Near the middle of this site sits a glutamate, an acidic residue that one binder loop approaches mostly through its own backbone. The target is a DUF2470 domain-containing protein from Fusobacterium, and the binder is an antibody Fv. Everything below, structures and binding effects alike, was computed; nothing was measured in a laboratory.

Target sequence: MKEKILNHMNSEHVESIIMYAEYYGKEKNIKTAKLVDLNDEYMVIEINGNKRINVNFIKKVTIDEIKYLLVEMSKEARNVLHPKS

Starting design, the first baseline: VH: DVQLQESGPSLVKPSQTLSLTCSVTGDSITSDDWSWIRKFPGNRLEYMGYVGYRGSQFYNPSLKSRISITRDTSKNQYYLDLNSVTTEDTATYYCANFGFDYWGQGTLVTVSA VL: DIVLTQSPATLSVTPGNSVSLSCRASQSVYKSLHWYQQKSHESPRLLIKAANQRLSGIPSRFSGSGSGTDFTLSINSVETEDFGMYFCQQEDIDGVTFGGGTKLEIK

The two are predicted to dock like this:
């Protein structure tokens, strides 16, 4: 279950992982990002191959609910980082 | 305001490639992810996939062998190519942004011999 | 694969009466369930996001409720402009799916 989420996010949603690090993690100059671990409290993102950060989830959820929360967090990050005119 | 407009042929023959363009005005396509959705006769909606603001793609697994979604940032356009169409691909095709709060008007594409 | 089943397929109502539209998911989707209206020859219009969050500009007679597998769109005192198709939609990291729709029509 955790491994399925990690693999899917890293293969299909790299742009979201970058946004999580940028918006929630307050990181800059991100060229690459990889989701390396998660639990019911936070995810661990490796940035640029050399730095790991923890990004807290925005609400308390179960492991089974994380896959929906990741979409919600992606939408929030996008609205702030790339606002519409 | 952001506006999206689909363009392309209204009739495509079986086995050909269906190619559509979405023209975006009011914002740069580098500021969002851009999706294609289609509605079949009988009102069933199907999400087809997107092209991301950094150029990556996601495709519905049911279409993955036949679909390509690309973009041209200099023209502020993104594109759908659906290969090897059959009559079952007859639908109204919509472009839309990531959050589905901006949609094009839709374009009907009929696949018929 | 998540299946969204909407019921009823068609709902006939006299303007002024209230209705409830059902969307049931084949597995829990948490609150990641959204509602759209589509009138004839128009594009879908997002009404409610995340089960119960009405978008700005949507009349207060529309409300959403539910979580997990059972979701409801309520329309209090239906107006003639409300007739059309209503779709639910879910999304997770694996993709996006839509329900089959409910047609709201005048009785």
């Amino acid at each position: 279950m955790k491994e399925k989420i990690l693999n899917h996010m890293n293969s299909e949603h790299v742009e979201s992982i970058i946004m999580y690090a940028e918006y929630y993690g307050k990181e800059k100059n991100i060229k690459t990002a990889k989701l390396v671990d998660l639990n019911d409290e936070y995810m661990v993102i490796e940035i640029n191959g050399n730095k790991r950060i923890n990004v807290n989830f925005i609400k308390k959820v179960t492991i089974d609910e994380i896959k929906y929360l990741l979409v919600e967090m992606s939408k929030e990050a996008r609205n702030v980082l790339h606002p519409k005119s | 305001d952001v506006q999206l407009q689909e363009s392309g042929p209204s009739l495509v023959k079986p086995s050909q490639t269906l190619s559509l363009t979405c023209s975006v005005t009011g914002d740069s396509i580098t500021s969002d992810d851009w999706s294609w959705i289609r509605k079949f006769p009988g009102n069933r909606l199907e999400y087809m996939g997107y092209v991301g603001y950094r150029g990556s793609q996601f495709y519905n697994p049911s279409l993955k062998s036949r679909i390509s979604i690309t973009r041209d940032t200099s023209k502020n356009q993104y594109y759908l190519d659906l290969n090897s169409v059959t009559t079952e691909d007859t639908a109204t095709y919509y472009c839309a942004n990531f959050g589905f709060d901006y949609w094009g008007q839709g374009t009907l594409v009929t696949v018929s011999a | 694969d998540i299946v969204l089943t909407q019921s009823p397929a068609t709902l006939s109502v006299t303007p002024g009466n209230s209705v409830s539209l059902s969307c049931r998911a084949s597995q829990s989707v948490y609150k990641s369930l959204h509602w759209y209206q589509q009138k004839s020859h128009e594009s879908p219009r997002l009404l409610i996001k995340a089960a119960n969050q009405r978008l700005s500009g949507i009349p207060s007679r529309f409300s959403g409720s539910g979580s997990g597998t059972d979701f409801t769109l309520s329309i209090n005192s239906v107006e003639t402009e409300d007739f059309g198709m209503y779709f639910c939609q879910q999304e997770d990291i694996d993709g996006v799916t839509f329900g089959g729709g409910t047609k709201l029509e005048i009785k």

Numbering runs sequentially along each chain. Binder residues are marked VH or VL; the others belong to the target. The glutamate is Glu15. In the starting model, VH Tyr53, Arg54, Gly55 and Ser56 all gave it backbone hydrogen bonds. Nearby, VH Asp32 and Asp33 formed salt bridges with Lys84 and Arg78, while VL covered Tyr68 and a patch around Ile5, His8 and Leu70.

## Step 1: VH F58S / VL D92N

These two replacements were made together, and predicted affinity increased by a large margin, so the pair became the new baseline. VH Phe58 had only packed against Glu12; Ser58 kept that contact and added a hydrogen bond to it. VL Asp92 had formed a salt bridge with Lys67. Asn92 lost it, but still packed on Lys67 and Tyr68 and gained a hydrogen bond to Tyr68. A small polar side chain probably suits acidic Glu12 better than an aromatic ring does, though the pair was never separated.

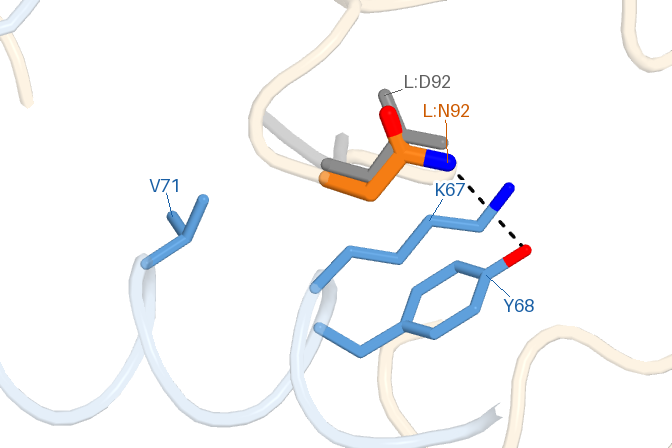
VL D92N, shown near Lys67, Tyr68 and Val71, with the old side chain in gray, the new one in orange and target residues in blue. Only one of the repeated predictions is pictured each time, with dashes for its possible hydrogen bonds; the text follows the consensus of the predictions, so the two can differ.

## Step 2: VL I93Y

This single replacement scored below the baseline, which stayed in place. VL Ile93 sat among Ile5, His8, Met9, Lys67 and Leu70, with backbone hydrogen bonds to His8, His13 and Lys67. Tyr93 kept all of these and also packed on His13, so its own contacts don't explain the predicted loss. The visible losses were in VH, including the Tyr50 hydrogen bond to the backbone of Glu12. Perhaps the larger ring disturbed how the two chains settled together.

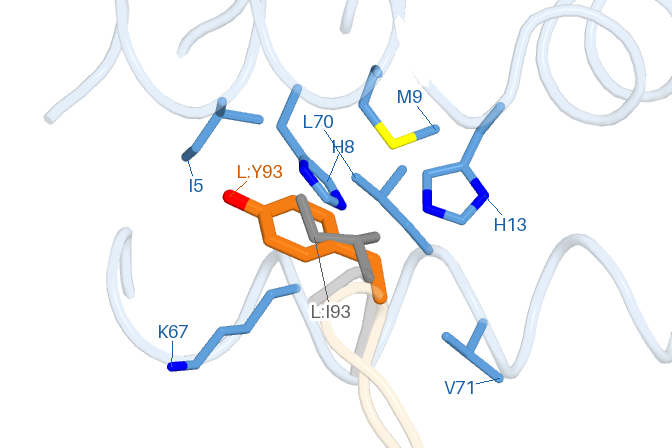
VL I93Y, shown with Ile5, His8, Met9, His13, Lys67, Leu70 and Val71.

## Step 3: VH D32E/G52K / VL Y30R

The three replacements together were predicted to impair binding severely, and the baseline was kept. In it, VH Asp32 formed salt bridges with Arg78 and Lys84, VH Gly52 lay at the fringe of Glu15, and VL Tyr30 packed on Val61, Glu65 and Tyr68. The variant could not be placed reliably on the target, so there are no new contacts to compare. Losing the aromatic ring beside Tyr68 may have hurt, but the trio can't be untangled.

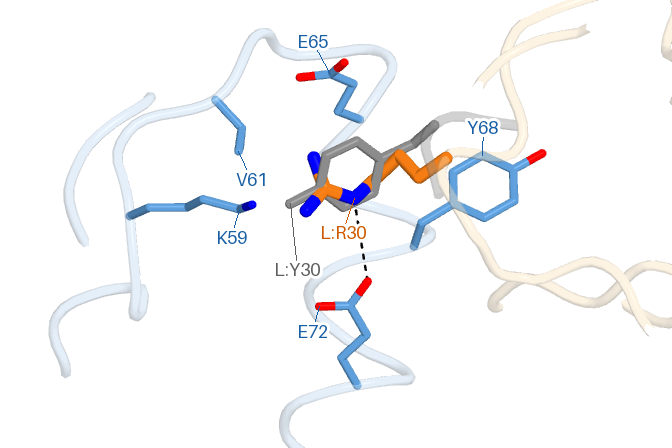
VL Y30R, shown with Lys59, Val61, Glu65, Tyr68 and Glu72.

## Step 4: VH S31N

This replacement left predicted affinity essentially unchanged, and the baseline stood. VH Ser31 had packed on His82; Asn31 made only faint contact with His82 and Lys84. A backbone hydrogen bond from VH Gly26 to Ser85 also disappeared. One small polar side chain had taken the place of another, which may be why so little changed.

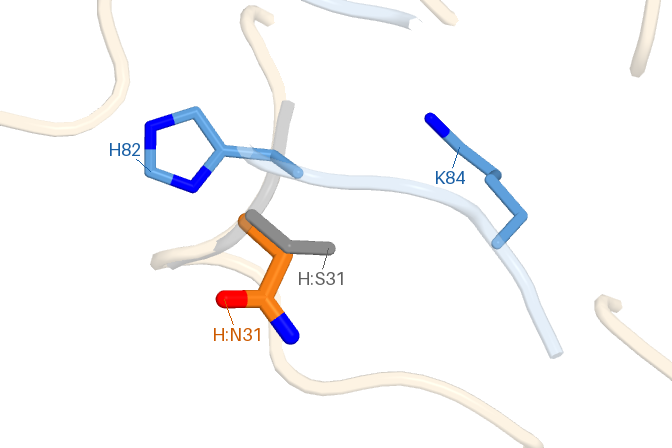
VH S31N, shown with His82 and Lys84.

## Step 5: VH D27S/F98M / VL S28G

With these three replacements, the predicted effect was neutral, and the baseline remained. VH residue 27 touched the target only lightly before and after. VH Phe98 had packed on Val71, Lys75 and Arg78, whereas Met98 only grazed Lys75. VL residue 28 kept its hydrogen bond to Tyr68, as expected for a bond made by the backbone rather than the side chain. The contacts don't show why losing the Phe98 packing cost so little; another change may have offset it.

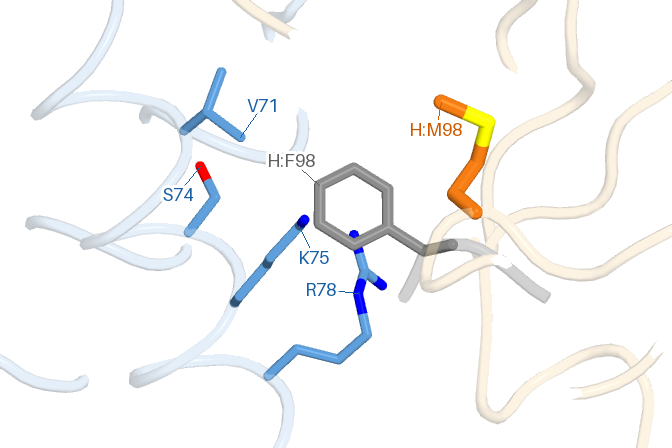
VH F98M, shown with Val71, Ser74, Lys75 and Arg78.

## Step 6: VH R54S / VL S28R

This pair was expected to reduce affinity greatly, so the baseline was not replaced. VH Arg54 had packed on Glu15 and Ile18, and its side chain had hydrogen-bonded to the backbone of Lys31. VL Ser28 had given Tyr68 a backbone hydrogen bond. No dependable model of the variant emerged. Serine is too short to replace arginine's reach and lacks its positive charge beside Glu15, a likely part of the problem, but VL Arg28 may share the blame.

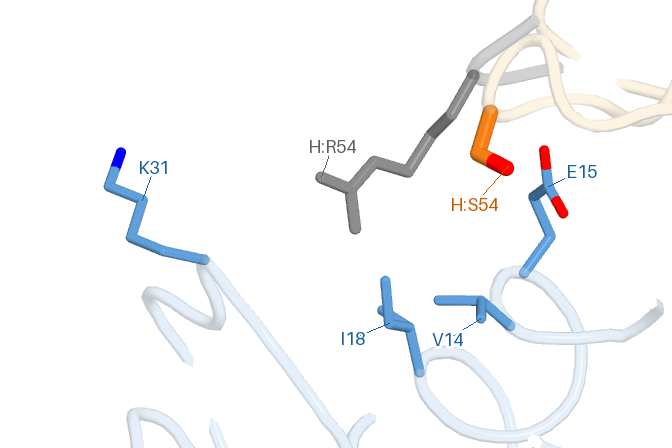
VH R54S, laid onto the baseline's pose, with Val14, Glu15, Ile18 and Lys31.

## Step 7: VH S58R/N97Q / VL N92W

Together, these replacements scored far below the baseline in predicted binding, and it was retained. VH Ser58 had hydrogen-bonded to Glu12, VH Asn97 had brushed Lys84, and VL Asn92 had packed on Lys67 and Tyr68 while hydrogen-bonding to Tyr68. The variant's position on the target was too uncertain to interpret. Arginine's charge should suit Glu12, so charge alone doesn't account for the result; added bulk at VH 58 and VL 92 is a possible cause.

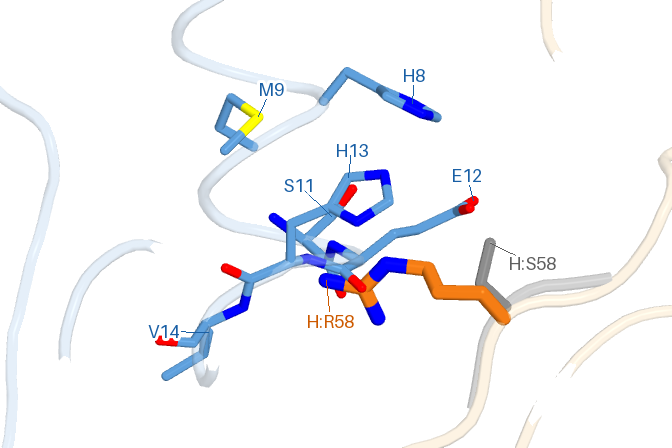
VH S58R, laid onto the baseline's pose, with His8, Met9, Ser11, Glu12, His13 and Val14.

## Step 8: VL Y30F

This lone replacement was predicted to improve binding, and it was carried forward as the new baseline. VL Tyr30 had packed on Val61, Glu65 and Tyr68. Phe30 kept Glu65 and Tyr68, and exchanged Val61 for Asp64. The tyrosine's hydroxyl had made no recorded hydrogen bond to the target, so removing it probably cost little while the aromatic face remained.

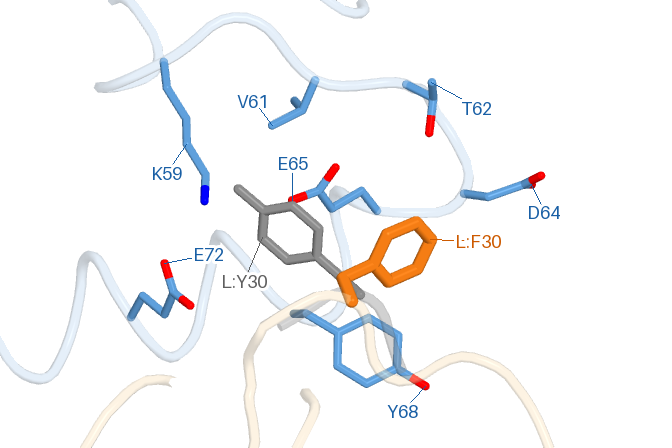
VL Y30F, shown with Lys59, Val61, Thr62, Asp64, Glu65, Tyr68 and Glu72.

## Step 9: VH D32S/S56P

The predicted effect of this pair was negative, and the baseline held. VH Asp32 had bridged Arg78 and Lys84; Ser32 made no lasting contact. VH Ser56 had offered Glu15 both backbone and side-chain hydrogen bonds, while Pro56 merely packed on it. Losing a negative charge opposite two basic residues is a plausible cause, as is losing the bonds to Glu15, and the two weren't tested apart.

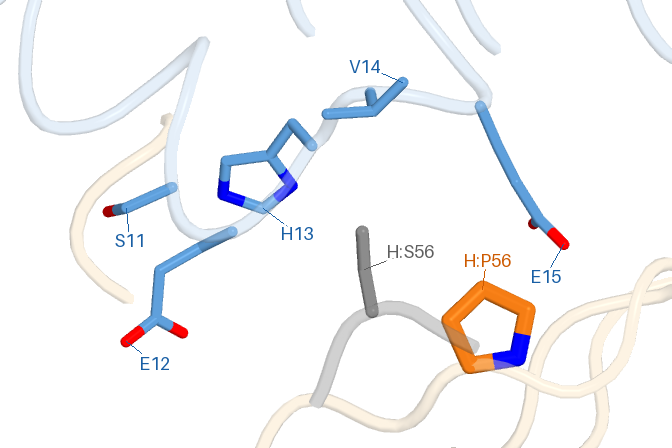
VH S56P, shown with Ser11, Glu12, His13, Val14 and Glu15.

## Step 10: VH S58F / VL F30Y/S32N

Predicted affinity decreased sharply with these three replacements, leaving the baseline as it was. VH Phe58 still packed on Glu12 but lost serine's hydrogen bond. VL Tyr30 gave up Asp64. VL Asn32 still packed on Tyr68, but exchanged a hydrogen bond to Glu72 for one to the backbone of Tyr68. Fewer polar contacts with acidic residues may have contributed, with no single change isolated.

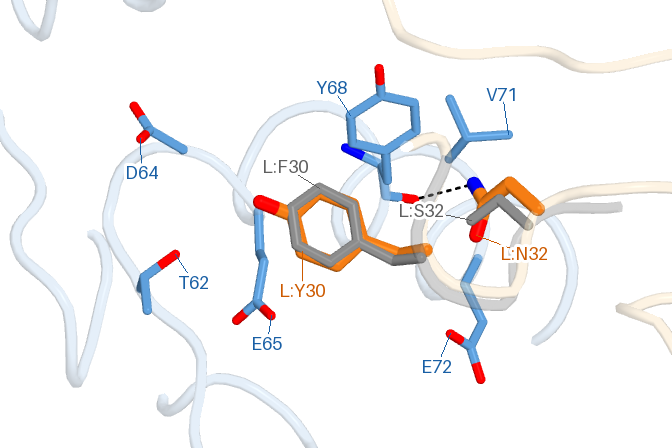
VL F30Y/S32N, shown with Thr62, Asp64, Glu65, Tyr68, Val71 and Glu72.

## Step 11: VL K49T/E91L/I93Y

This trio was predicted to bind far more weakly than the baseline, which stayed. VL residue 49 had no steady target contact in either form. Leu91 kept Glu91's packing on Val71 but lost its salt bridge with Lys75, as an uncharged side chain must. Tyr93 lost Ile5, His8 and Lys67 from its packing; its new hydrogen bonds to Ser16 and Ser74 evidently didn't compensate in the prediction.

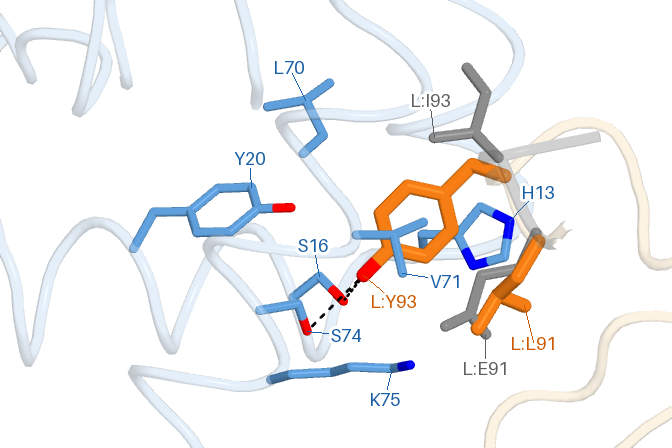
VL I93Y/E91L, shown with His13, Ser16, Tyr20, Leu70, Val71, Ser74 and Lys75.

## Step 12: VH S31R

This replacement scored level with the baseline in predicted affinity, and so was not carried forward. VH Ser31 had packed on His82; Arg31 instead hydrogen-bonded to the backbone of Pro83. Meanwhile, VH Asp32 lost its salt bridge with Arg78, though not the one with Lys84. The new bond and the lost one may roughly have cancelled.

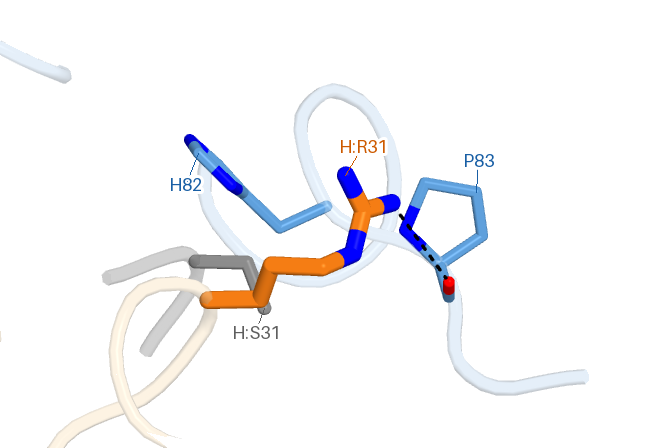
VH S31R, shown with His82 and Pro83.

## Step 13: VL F30Y/Q90V/N92I

The combined replacements were expected to weaken binding greatly, and the baseline was kept. VL Phe30 had packed on Asp64, Glu65 and Tyr68; Tyr30 packed only on Lys59. Val90 gained packing on Tyr68. Ile92 still packed on Lys67 and Tyr68 but lost the hydrogen bond to Tyr68, which its nonpolar side chain cannot make. That loss and the displaced ring are both candidate causes.

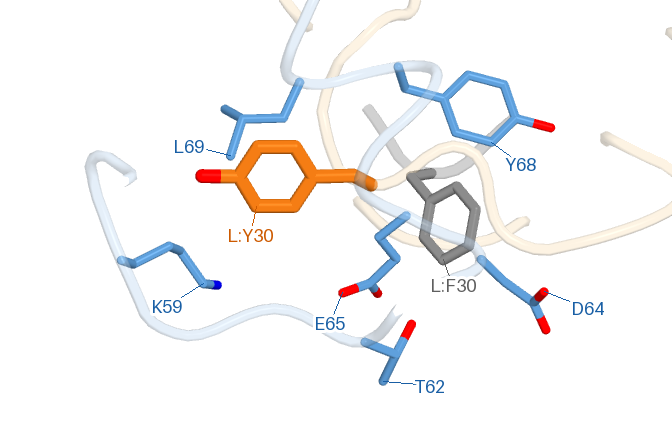
VL F30Y, shown with Lys59, Thr62, Asp64, Glu65, Tyr68 and Leu69.

## Step 14: VH Y53I / VL S28Q/N92Y

For these three replacements, the predicted effect was strongly negative, and the baseline stood. VH Tyr53 had packed on Glu15 and Met19, VL Ser28 had bonded to Tyr68 through its backbone, and VL Asn92 had packed on Lys67 and Tyr68 and hydrogen-bonded to Tyr68. The variant had no trustworthy placement, so its contacts can't be read. Losing the aromatic ring at VH 53 or adding bulk at VL 92 could each have contributed.

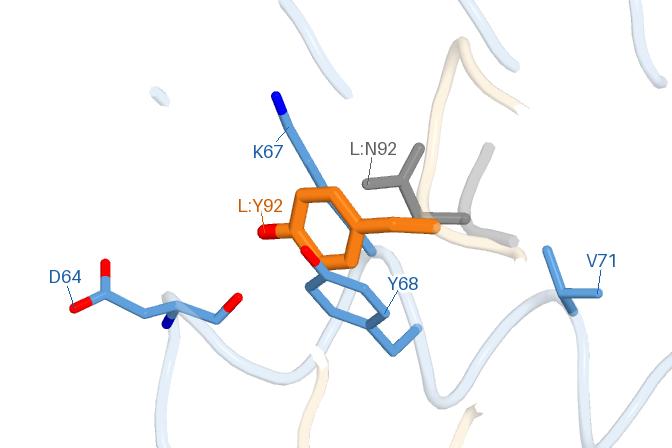
VL N92Y, laid onto the baseline's pose, with Asp64, Lys67, Tyr68 and Val71.

## Step 15: VH S31R / VL E91Q/D94F

This set scored above the baseline in predicted affinity and replaced it. VH Arg31 packed on His82, as Ser31 had. VL Gln91 kept Val71 and exchanged the salt bridge with Lys75 for a hydrogen bond. VL Phe94 gave up Asp94's salt bridge with Lys67 but packed on Lys4, Ile5, His8 and Lys67. Since VH S31R alone had been neutral, the gain more likely came from the VL changes, perhaps from phenylalanine's broader nonpolar surface, or from the combination.

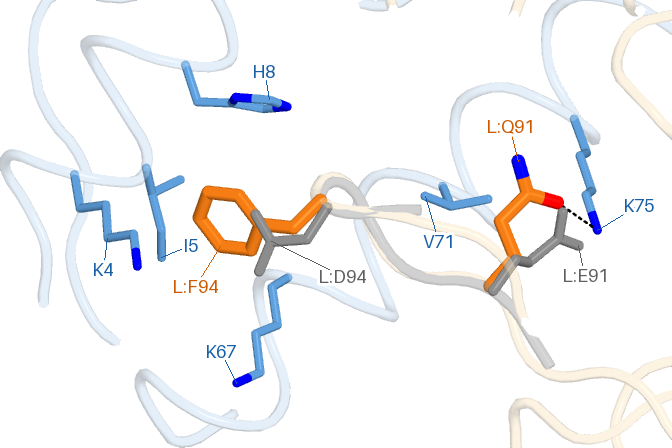
VL D94F/E91Q, shown with Lys4, Ile5, His8, Lys67, Val71 and Lys75.

## The final design

The step 15 design was the best overall, with predicted affinity far above that of the starting design: VH: DVQLQESGPSLVKPSQTLSLTCSVTGDSITRDDWSWIRKFPGNRLEYMGYVGYRGSQSYNPSLKSRISITRDTSKNQYYLDLNSVTTEDTATYYCANFGFDYWGQGTLVTVSA VL: DIVLTQSPATLSVTPGNSVSLSCRASQSVFKSLHWYQQKSHESPRLLIKAANQRLSGIPSRFSGSGSGTDFTLSINSVETEDFGMYFCQQQNIFGVTFGGGTKLEIK

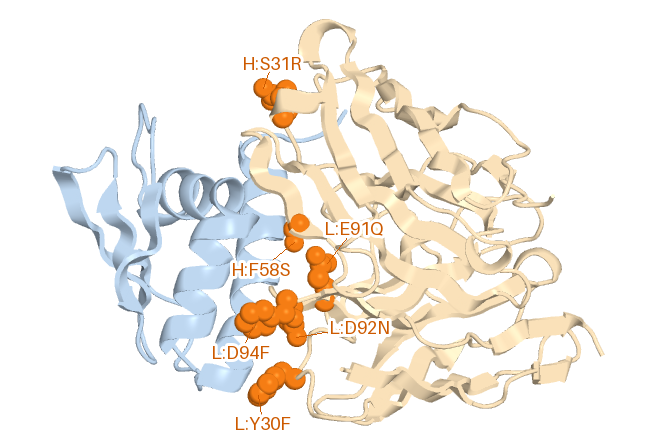
The whole final complex, with the target in pale blue, the binder in pale orange and the side chains that differ from the start as orange spheres.

## What this target wants from a binder

The predictions favor a VH loop, residues 53 to 56, that holds Glu15 through backbone hydrogen bonds, with Tyr53 and Arg54 packing alongside. They favor a small polar serine at VH 58, facing Glu12; phenylalanine and arginine there appeared only in weaker designs, always with other differences. Acidic VH Asp32 and Asp33 suit basic Arg78 and Lys84. VH 31 is permissive.

In VL, phenylalanine at position 30 is the best-supported choice, having improved the prediction by itself. Asparagine at 92 pairs well with Lys67 and Tyr68, while tryptophan, isoleucine and tyrosine all appeared in much weaker combinations. Isoleucine fits at 93, where tyrosine was unfavorable even alone. Glutamine at 91 and phenylalanine at 94 look promising, but were tested only together.

What to avoid, on these predictions, is extra bulk at VL 93 and, less certainly, at VL 92, or giving up the polar and charged partners of Glu12, Glu15, Arg78 and Lys84.